The target is a phosphopantetheine-binding protein from Halobacteria.

Target sequence: MSTTTESTVDEIVAERLGLAESAFDDETRFEEDVDAESLDLVELAEAVEATVGVHVPDEDLADLETVGEFKAYVAERA

Starting antibody Fv, numbered sequentially along each chain: VH: EVQLVESGGGLVQPGGSLRLSCAASGFTDKYGYESWVRQAPGKGPEWVANILLSSGSTHYVDSVKGRFTISRDNAKNSLYLQMNSLRAEDTAVYYCARIDLEESAFSYWGQGTLVTVSS VL: DIQMTQSPSSLSASVGDRVTVTCRASEFVRNFLNWYQQKPGKAPKVLIYAANTLQSGVPSRFSGSGSGTDFTLTISSLQPEDFATYYCQQSNYPPLTFGQGTKLEIK

Folding the sequences together gives this model.
């Protein structure tokens, strides 16, 4: 089940990583599956904070392996 | 050199079942997704289902949900479509096709296998 | 679901003509819009992906333009082998959807 916050995060992920939304899902791993780098993830977190108002500290970001984990983190704190 | 080869099509009565196979060879990347795309006589293509190569997640067009199951055997590099409760409107040529992540386009297609659902 | 509407549904043109086909998406698809050519009895073949990127091996007379919801395929000088049906297709969001096709007949 997707929420408005989760849908917004999907759009941000797609835009920042240059991916079609059809190219990933909640189980998609940022590094292993779409080859995202540390800088990409930091920029993703910054975009989420600017849009949704949720801060994702670098130490927490390092533990978020999948798109689904990132979305859950943001949705829980929105 | 990359190749996709479908098999398993045929004539089946309404309510029947068929299992389509697609053997893939020559692919070296592990990103993107494989799909079944069908085309009824005189109509445009219709995407039916996909499976993401990375996660194994599946998606279906609404008209086949609950009746069709896409699956993949990674060891054999083979894609399958199990079709149950077949209807006349499922009559089509079925293609397997592959998208890689960066192009987001069906750059690789098999030759197609014909499924005819008729009394 | 994102509806893809092509125009025209069919057209006839002469060798050497410039041909334009349009595709409208019912929702924003960014640049994830592809064009395919299909000849009778064959699978579709991608010509252009990402709205305007020509697939390897496709003649330079084919080009694509547009973004968002309105897209165009152009053949700058029609050749006899271009007789085919052309489809647009969005890949931004599932279900992936195709236009109804444009049948190009060469006089």
């Amino acid at each position: 089940m997707s929420t408005t916050t989760e849908s917004t995060v999907d759009e941000i992920v797609a835009e920042r990583l240059g991916l079609a939304e059809s190219a990933f899902d909640d189980e998609t791993r940022f590094e292993e599956d779409v080859d995202a780098e540390s800088l990409d993830l930091v920029e993703l977190a910054e975009a989420v904070e600017a849009t949704v108002g949720v801060h994702v500290p670098d130490e927490d970001l390092a533990d978020l392996e999948t798109v689904g984990e990132f979305k859950a983190y943001v949705a829980e704190r929105a | 050199e990359v190749q996709l080869v479908e098999s398993g099509g045929g004539l089946v009565q309404p309510g029947g079942s068929l299992r389509l196979s697609c053997a893939a060879s020559g692919f070296t990347d592990k990103y993107g997704y494989e799909s079944w795309v069908r085309q009824a006589p005189g109509k445009g293509p219709e995407w039916v289902a996909n499976i993401l190569l990375s996660s194994g997640s599946t998606h279906y067009v609404d008209s086949v949900k609950g009746r069709f199951t896409i699956s993949r055997d990674n060891a054999k590099n083979s894609l399958y479509l199990q079709m149950n409760s077949l209807r006349a409107e499922d009559t089509a040529v079925y293609y397997c096709a592959r998208i890689d992540l960066e192009e987001s386009a069906f750059s690789y297609w098999g030759q197609g296998t014909l499924v005819t659902v008729s009394s | 679901d994102i509806q893809m509407t092509q125009s025209p549904s069919s057209l006839s043109a002469s060798v050497g003509d410039r041909v334009t086909v349009t595709c409208r998406a019912s929702e924003f698809v960014r640049n994830f819009l592809n064009w395919y050519q299909q000849k009778p009895g064959k699978a579709p073949k991608v010509l252009i992906y990402a709205a305007n990127t020509l697939q390897s091996g496709v003649p330079s007379r084919f080009s694509g333009s547009g973004s968002g919801t309105d897209f165009t395929l152009t053949i700058s000088s029609l050749q006899p082998e271009d007789f085919a049906t052309y489809y647009c297709q969005q890949s931004n969001y599932p279900p992936l959807t195709f236009g109804q096709g444009t049948k190009l007949e060469i006089k």

Every structure and outcome here is a computed prediction, and none comes from measurement.

## Heavy-chain D100E

Problem: What happens when heavy-chain D100E lengthens an acidic side chain in CDR-H3?

Solution: Predicted affinity stays about the same. Neither residue holds a steady contact with the target, so the extra length apparently has nothing to act on. The starting design remains the parent sequence, the best so far and the basis for the next variant.

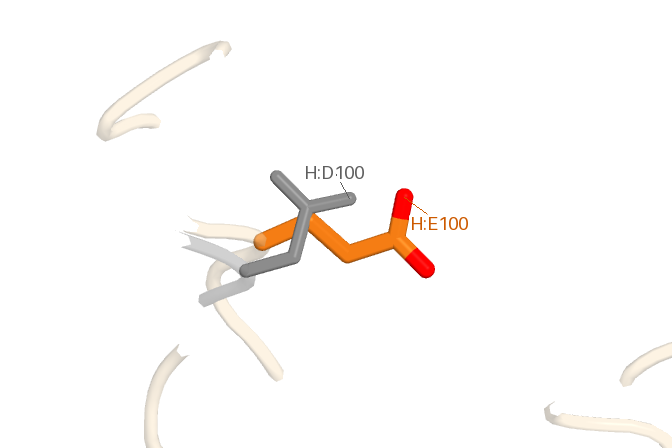
Heavy-chain D100E, with the old side chain gray and the new one orange; target residues, blue in these close-ups, are too distant to be drawn here. Only one of the repeated predictions is pictured each time, with dashes for its possible hydrogen bonds; a bond that most other predictions lack is treated as absent in the text.

## Heavy-chain S54N

Problem: Does heavy-chain S54N, which puts an amide in CDR-H2, make a difference?

Solution: The variant is expected to bind about as well as the parent sequence. Serine rests against target D33. Asparagine keeps that contact and adds a hydrogen bond to the backbone of target E32. A new hydrogen bond need not bring a net gain, perhaps because its partners must give up bonds to water. S54 stays.

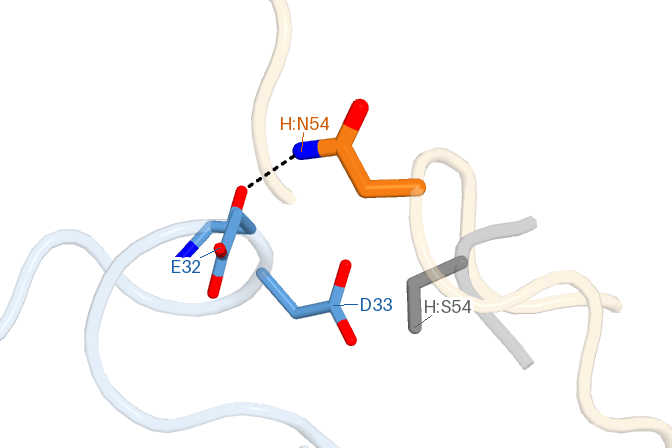
Heavy-chain S54N with target E32 and D33.

## Light-chain P94L

Problem: What follows when light-chain P94L replaces a proline in CDR-L3?

Solution: This mutation is expected to enhance affinity. Both residues lie against target S22, but nearby light-chain N92 gains a hydrogen bond to the backbone of target E21. Proline restricts the backbone, so leucine may let the loop settle into a closer fit. The variant becomes the parent sequence.

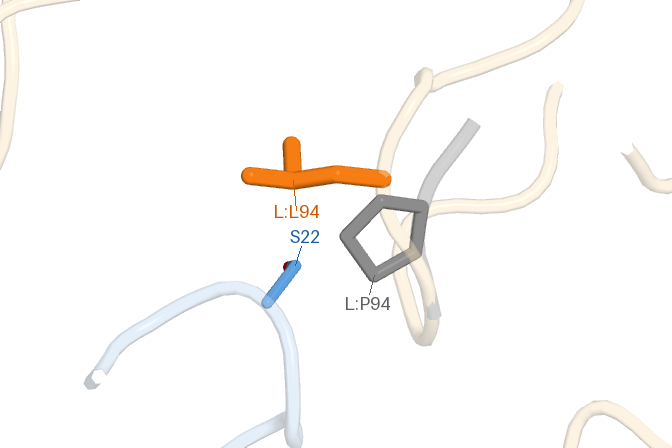
Light-chain P94L with target S22.

## Heavy-chain Y33V

Problem: How does heavy-chain Y33V, trading an aromatic ring for a short branched side chain in CDR-H1, fare?

Solution: It is expected to reduce affinity. Tyrosine hydrogen-bonds to target S22 and leans on A23, whereas valine makes no lasting contact. Heavy-chain L101 also loses touch with target L19. Valine probably lacks the reach, and it has no hydroxyl to offer. Y33 is kept.

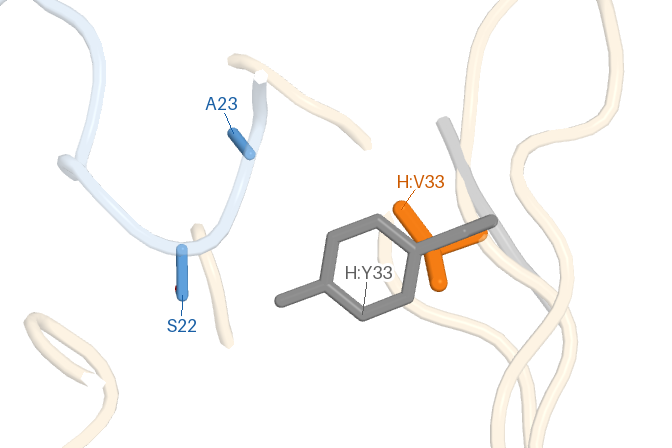
Heavy-chain Y33V with target S22 and A23.

## Heavy-chain Y31F

Problem: What is the effect of removing a hydroxyl from CDR-H1 with heavy-chain Y31F?

Solution: Little change in affinity is predicted. Tyrosine lies across target D33, V34 and D35, and phenylalanine retains the contacts with D33 and D35. Neither the hydroxyl nor the V34 contact seems to contribute much, and the parent sequence stands.

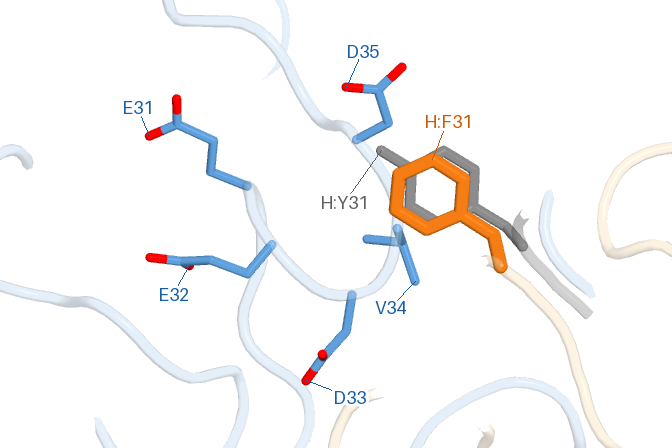
Heavy-chain Y31F with target E31 through D35.

## Heavy-chain S104K

Problem: The target is rich in acidic residues. What does adding a positive charge to CDR-H3 with heavy-chain S104K do?

Solution: The mutation is expected to reduce affinity greatly. Serine only grazes target A20. Lysine hydrogen-bonds to the backbone of target G18 but finds no acidic partner. The contacts do not explain so large a loss, though a long, charged side chain may be hard to accommodate here. The variant is discarded.

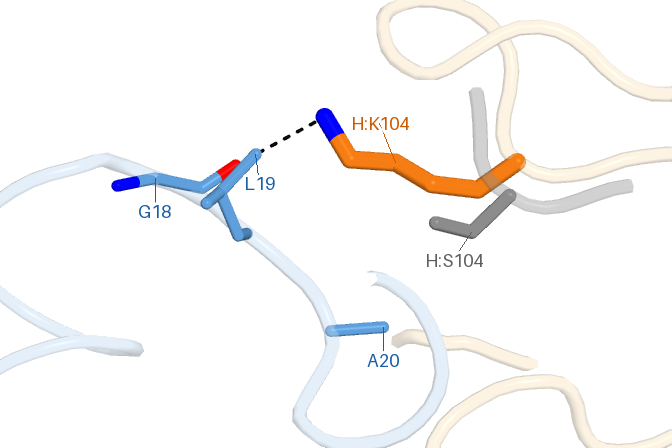
Heavy-chain S104K with target G18, L19 and A20.

## Heavy-chain S104L

Problem: What about a hydrophobic residue at the same position, heavy-chain S104L?

Solution: Leucine is also expected to reduce affinity, though less severely. It makes fuller contact with target A20 than serine does, but heavy-chain Y31 loses target V34 and D35, and heavy-chain Y33 no longer rests on target A23. Together, the lysine and leucine variants suggest that bulk here disturbs the fit. S104 remains.

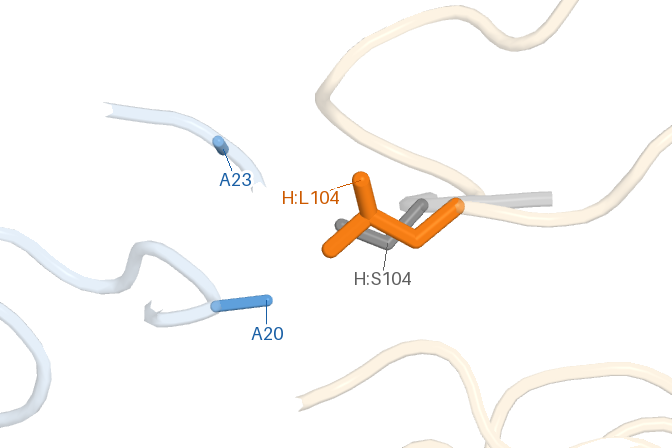
Heavy-chain S104L with target A20 and A23.

## Heavy-chain L52R

Problem: How does the design respond when heavy-chain L52R places an arginine in CDR-H2?

Solution: The change is expected to enhance affinity. Leucine merely brushes target A23 and T28. Arginine hydrogen-bonds to T28 and to the backbones of A23 and D33, while also lying against D33. Elsewhere, heavy-chain Y31 gains a hydrogen bond to target D35, and the backbone of heavy-chain S54 gains one to target R29.

Arginine's length and hydrogen-bond donors probably let it reach oxygens that leucine cannot use. It joins light-chain L94 in the new parent sequence.

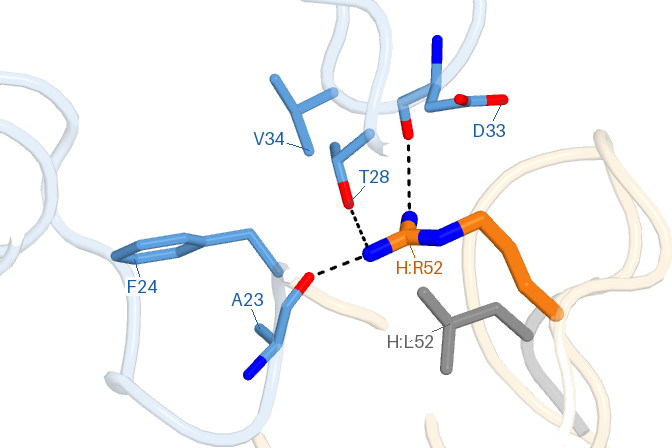
Heavy-chain L52R with target A23, F24, T28, D33 and V34.

## Light-chain R30P

Problem: What results from putting a proline into CDR-L1 with light-chain R30P?

Solution: This variant is expected to reduce affinity. Arginine forms a salt bridge with target E15 and a hydrogen bond to the backbone of target L19. Proline, short and uncharged, keeps no stable contact and may also constrain the loop. R30 is retained.

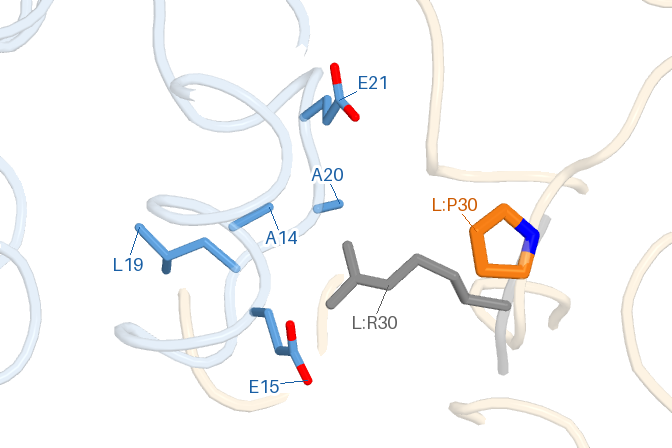
Light-chain R30P with target A14, E15, L19, A20 and E21.

## Heavy-chain R52G

Problem: What if heavy-chain R52G removes that CDR-H2 side chain altogether?

Solution: Its removal is expected to reduce affinity sharply. Arginine's hydrogen bonds to target A23, T28 and D33 disappear, glycine makes no persistent contact, and the antibody is modelled in a different pose. This suggests that the side chain helps set the binding orientation, although glycine's flexibility could contribute too. The parent sequence is unchanged.

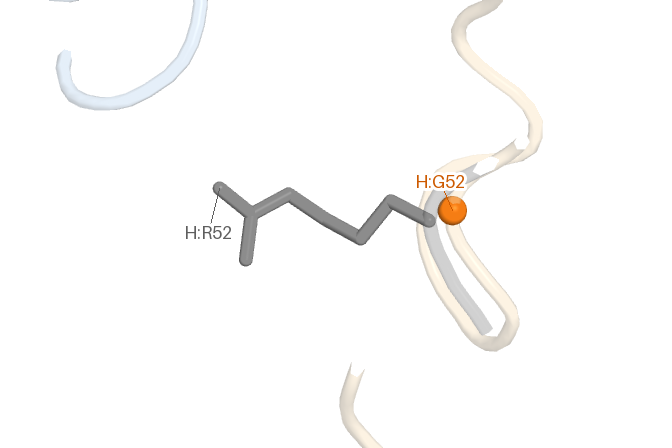
Heavy-chain R52G, with the old binder laid onto the new pose and no target residue near enough to draw.

## Light-chain N92L

Problem: How does light-chain N92L, a swap from polar to hydrophobic at similar size in CDR-L3, turn out?

Solution: It is expected to reduce affinity by a wide margin. The asparagine's backbone pairs with the backbone of target E21 and S22, and its side chain also hydrogen-bonds to the E21 backbone. The leucine variant cannot be placed reliably on the target, so its contacts are unknown. The amide, which leucine lacks, may stabilize this pairing. N92 stays.

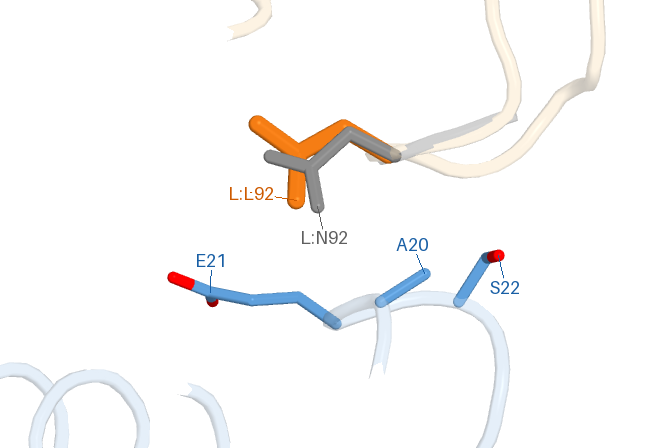
Light-chain N92L, laid onto the earlier design's pose, with target A20, E21 and S22.

## Heavy-chain L101S

Problem: What does heavy-chain L101S, introducing a small polar residue into CDR-H3, do?

Solution: Serine here is expected to reduce affinity substantially. Leucine sits against target V34, a hydrophobic residue flanked by aspartates. With serine, the prediction settles on no trustworthy binding arrangement. A plausible reading is that this nonpolar contact anchors the interface and serine is too small and polar to replace it. L101 is kept.

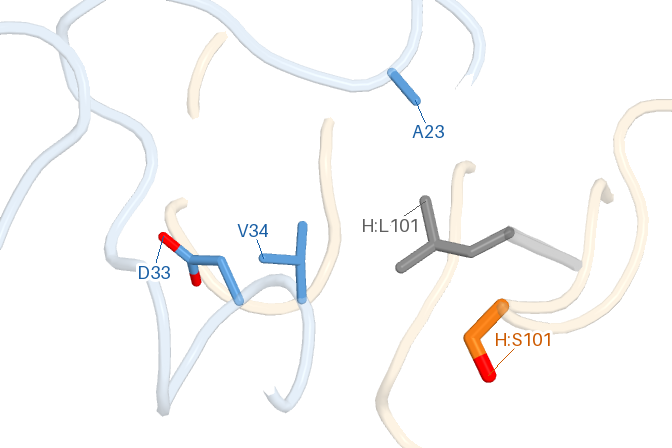
Heavy-chain L101S, laid onto the earlier design's pose, with target A23, D33 and V34.

## Heavy-chain Y31F alongside R52

Problem: With heavy-chain R52 now present, what is the effect of heavy-chain Y31F?

Solution: Again, affinity is expected to stay roughly level. Phenylalanine preserves tyrosine's contacts with target D33, V34 and D35 but cannot make its hydrogen bond to D35. Light-chain R30 also loses its salt bridge with target E15. Neither interaction appears decisive, and the parent sequence keeps Y31.

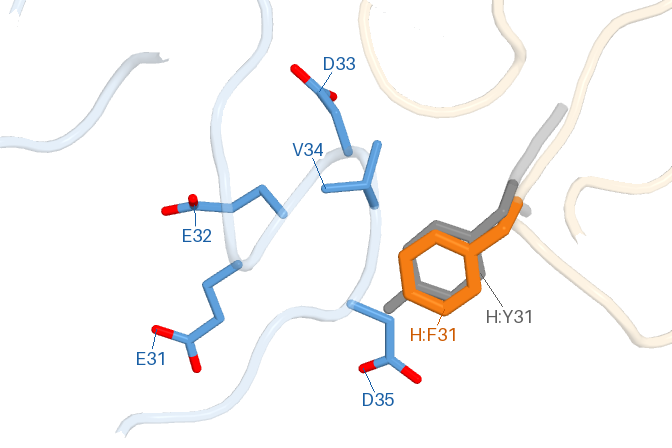
Heavy-chain Y31F with target E31, E32, D33, V34 and D35.

## Light-chain R30E

Problem: What happens when light-chain R30E reverses a charge in CDR-L1?

Solution: The reversal is expected to reduce affinity. Arginine's salt bridge with target E15 and its hydrogen bond to the L19 backbone are lost, and glutamate sits close to the similarly charged target E21. Repulsion probably adds to the cost of the missing contacts. The mutation is not adopted.

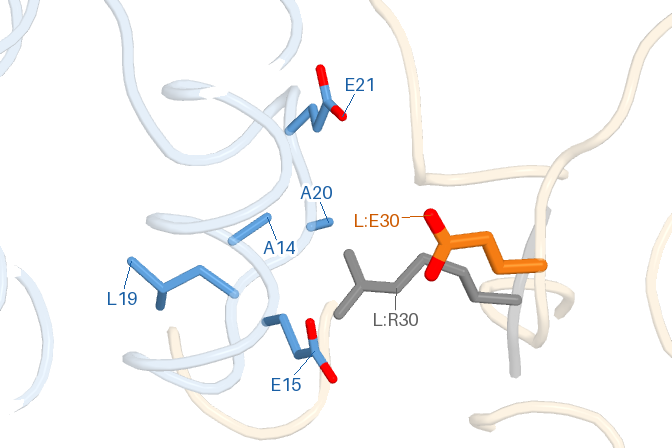
Light-chain R30E with target A14, E15, L19, A20 and E21.

## Heavy-chain R52E

Problem: And what of a charge reversal in CDR-H2, heavy-chain R52E?

Solution: This too is expected to reduce affinity. Glutamate loses arginine's hydrogen bonds to target A23, T28 and D33 and brings negative charge near target D25 and D33. Heavy-chain S54 trades its bond to target R29 for one to the backbone of target E32.

The loss is smaller than with glycine, suggesting that having a side chain here counts for something, even though the acidic surroundings favor a positive one. R52 remains.

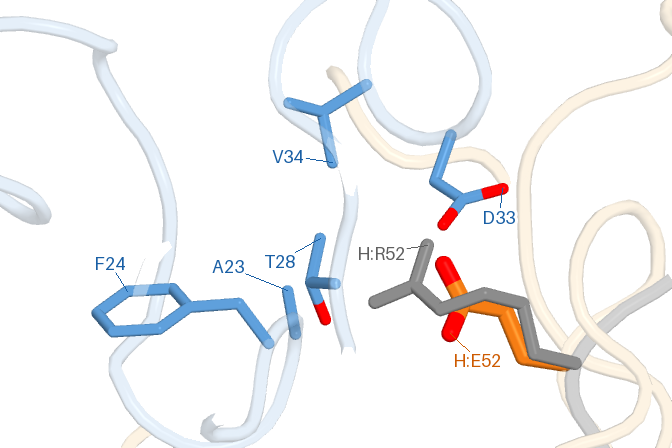
Heavy-chain R52E with target A23, F24, T28, D33 and V34.

## Heavy-chain Y31K

Problem: How does replacing a CDR-H1 ring with a flexible, charged side chain, heavy-chain Y31K, affect the design?

Solution: The mutation is expected to enhance affinity. Tyrosine lies along target D33, V34 and D35 and hydrogen-bonds to D35. Lysine stays against D35, forms a salt bridge with it, and hydrogen-bonds to the backbone of target E32. The gain comes even though heavy-chain R52 loses its bond to target T28.

Since tyrosine and phenylalanine perform alike, the advantage probably comes from a positive charge that complements this acidic stretch. The variant becomes the parent sequence.

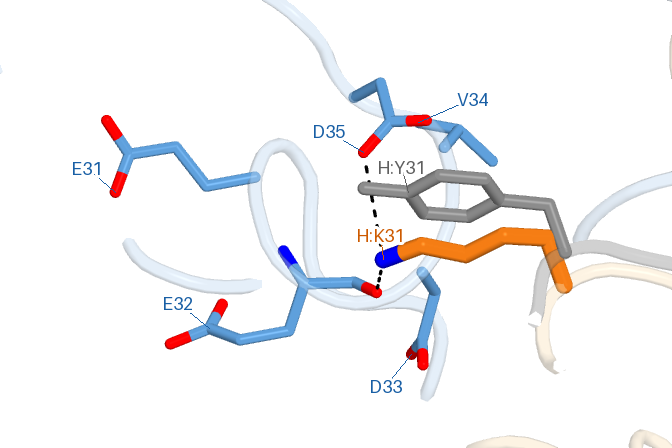
Heavy-chain Y31K with target E31 through D35.

## Light-chain R30K

Problem: What comes of exchanging one basic residue for another in CDR-L1, with light-chain R30K?

Solution: No clear shift in affinity is predicted. In this parent sequence, arginine rests against target A14 and hydrogen-bonds to the L19 backbone, while lysine only skims target A14 and E15. Given the losses with proline and glutamate, positive charge seems to matter more than any particular bond. R30 stays.

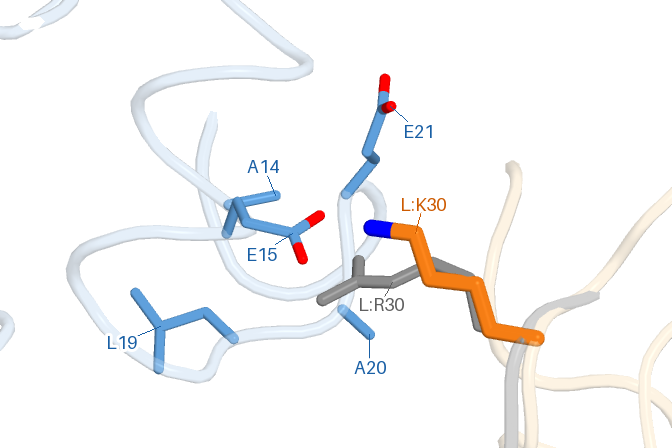
Light-chain R30K with target A14, E15, L19, A20 and E21.

## The resulting design

The best design combines light-chain P94L with heavy-chain L52R+Y31K. Together these mutations are expected to enhance affinity greatly over the starting antibody, although the modelled interface carries only moderate confidence.

Final sequence: VH: EVQLVESGGGLVQPGGSLRLSCAASGFTDKKGYESWVRQAPGKGPEWVANIRLSSGSTHYVDSVKGRFTISRDNAKNSLYLQMNSLRAEDTAVYYCARIDLEESAFSYWGQGTLVTVSS VL: DIQMTQSPSSLSASVGDRVTVTCRASEFVRNFLNWYQQKPGKAPKVLIYAANTLQSGVPSRFSGSGSGTDFTLTISSLQPEDFATYYCQQSNYLPLTFGQGTKLEIK

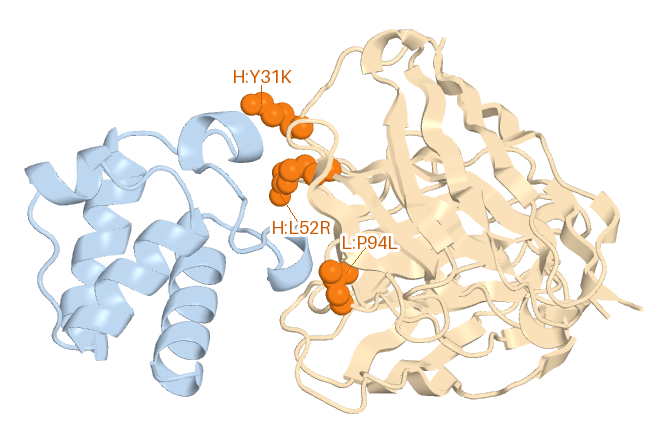
The final complex, with the target pale blue, the binder pale orange and the side chains that differ from the start shown as orange spheres.

## What this target wants from a binder

The predictions favor positive side chains at specific sites along the target's acidic surface. Heavy-chain K31 pairs with target D35, and heavy-chain R52 donates hydrogen bonds to the backbone of target A23 and D33. At light-chain position 30, near target A14 and E15, arginine and lysine serve about equally.

They also favor hydrophobic heavy-chain L101 against target V34 and the long reach of heavy-chain Y33 toward target A23. Along target E21 and S22, they favor polar light-chain N92 for backbone hydrogen bonding, with leucine preferred to proline at light-chain position 94.

The predictions weigh against glutamate at heavy-chain 52 or light-chain 30, glycine at the former and proline at the latter. Shrinking heavy-chain Y33 or L101, or making light-chain N92 hydrophobic, is also disfavored. Heavy-chain position 104 is best left small, since even a positive charge is predicted to be costly there.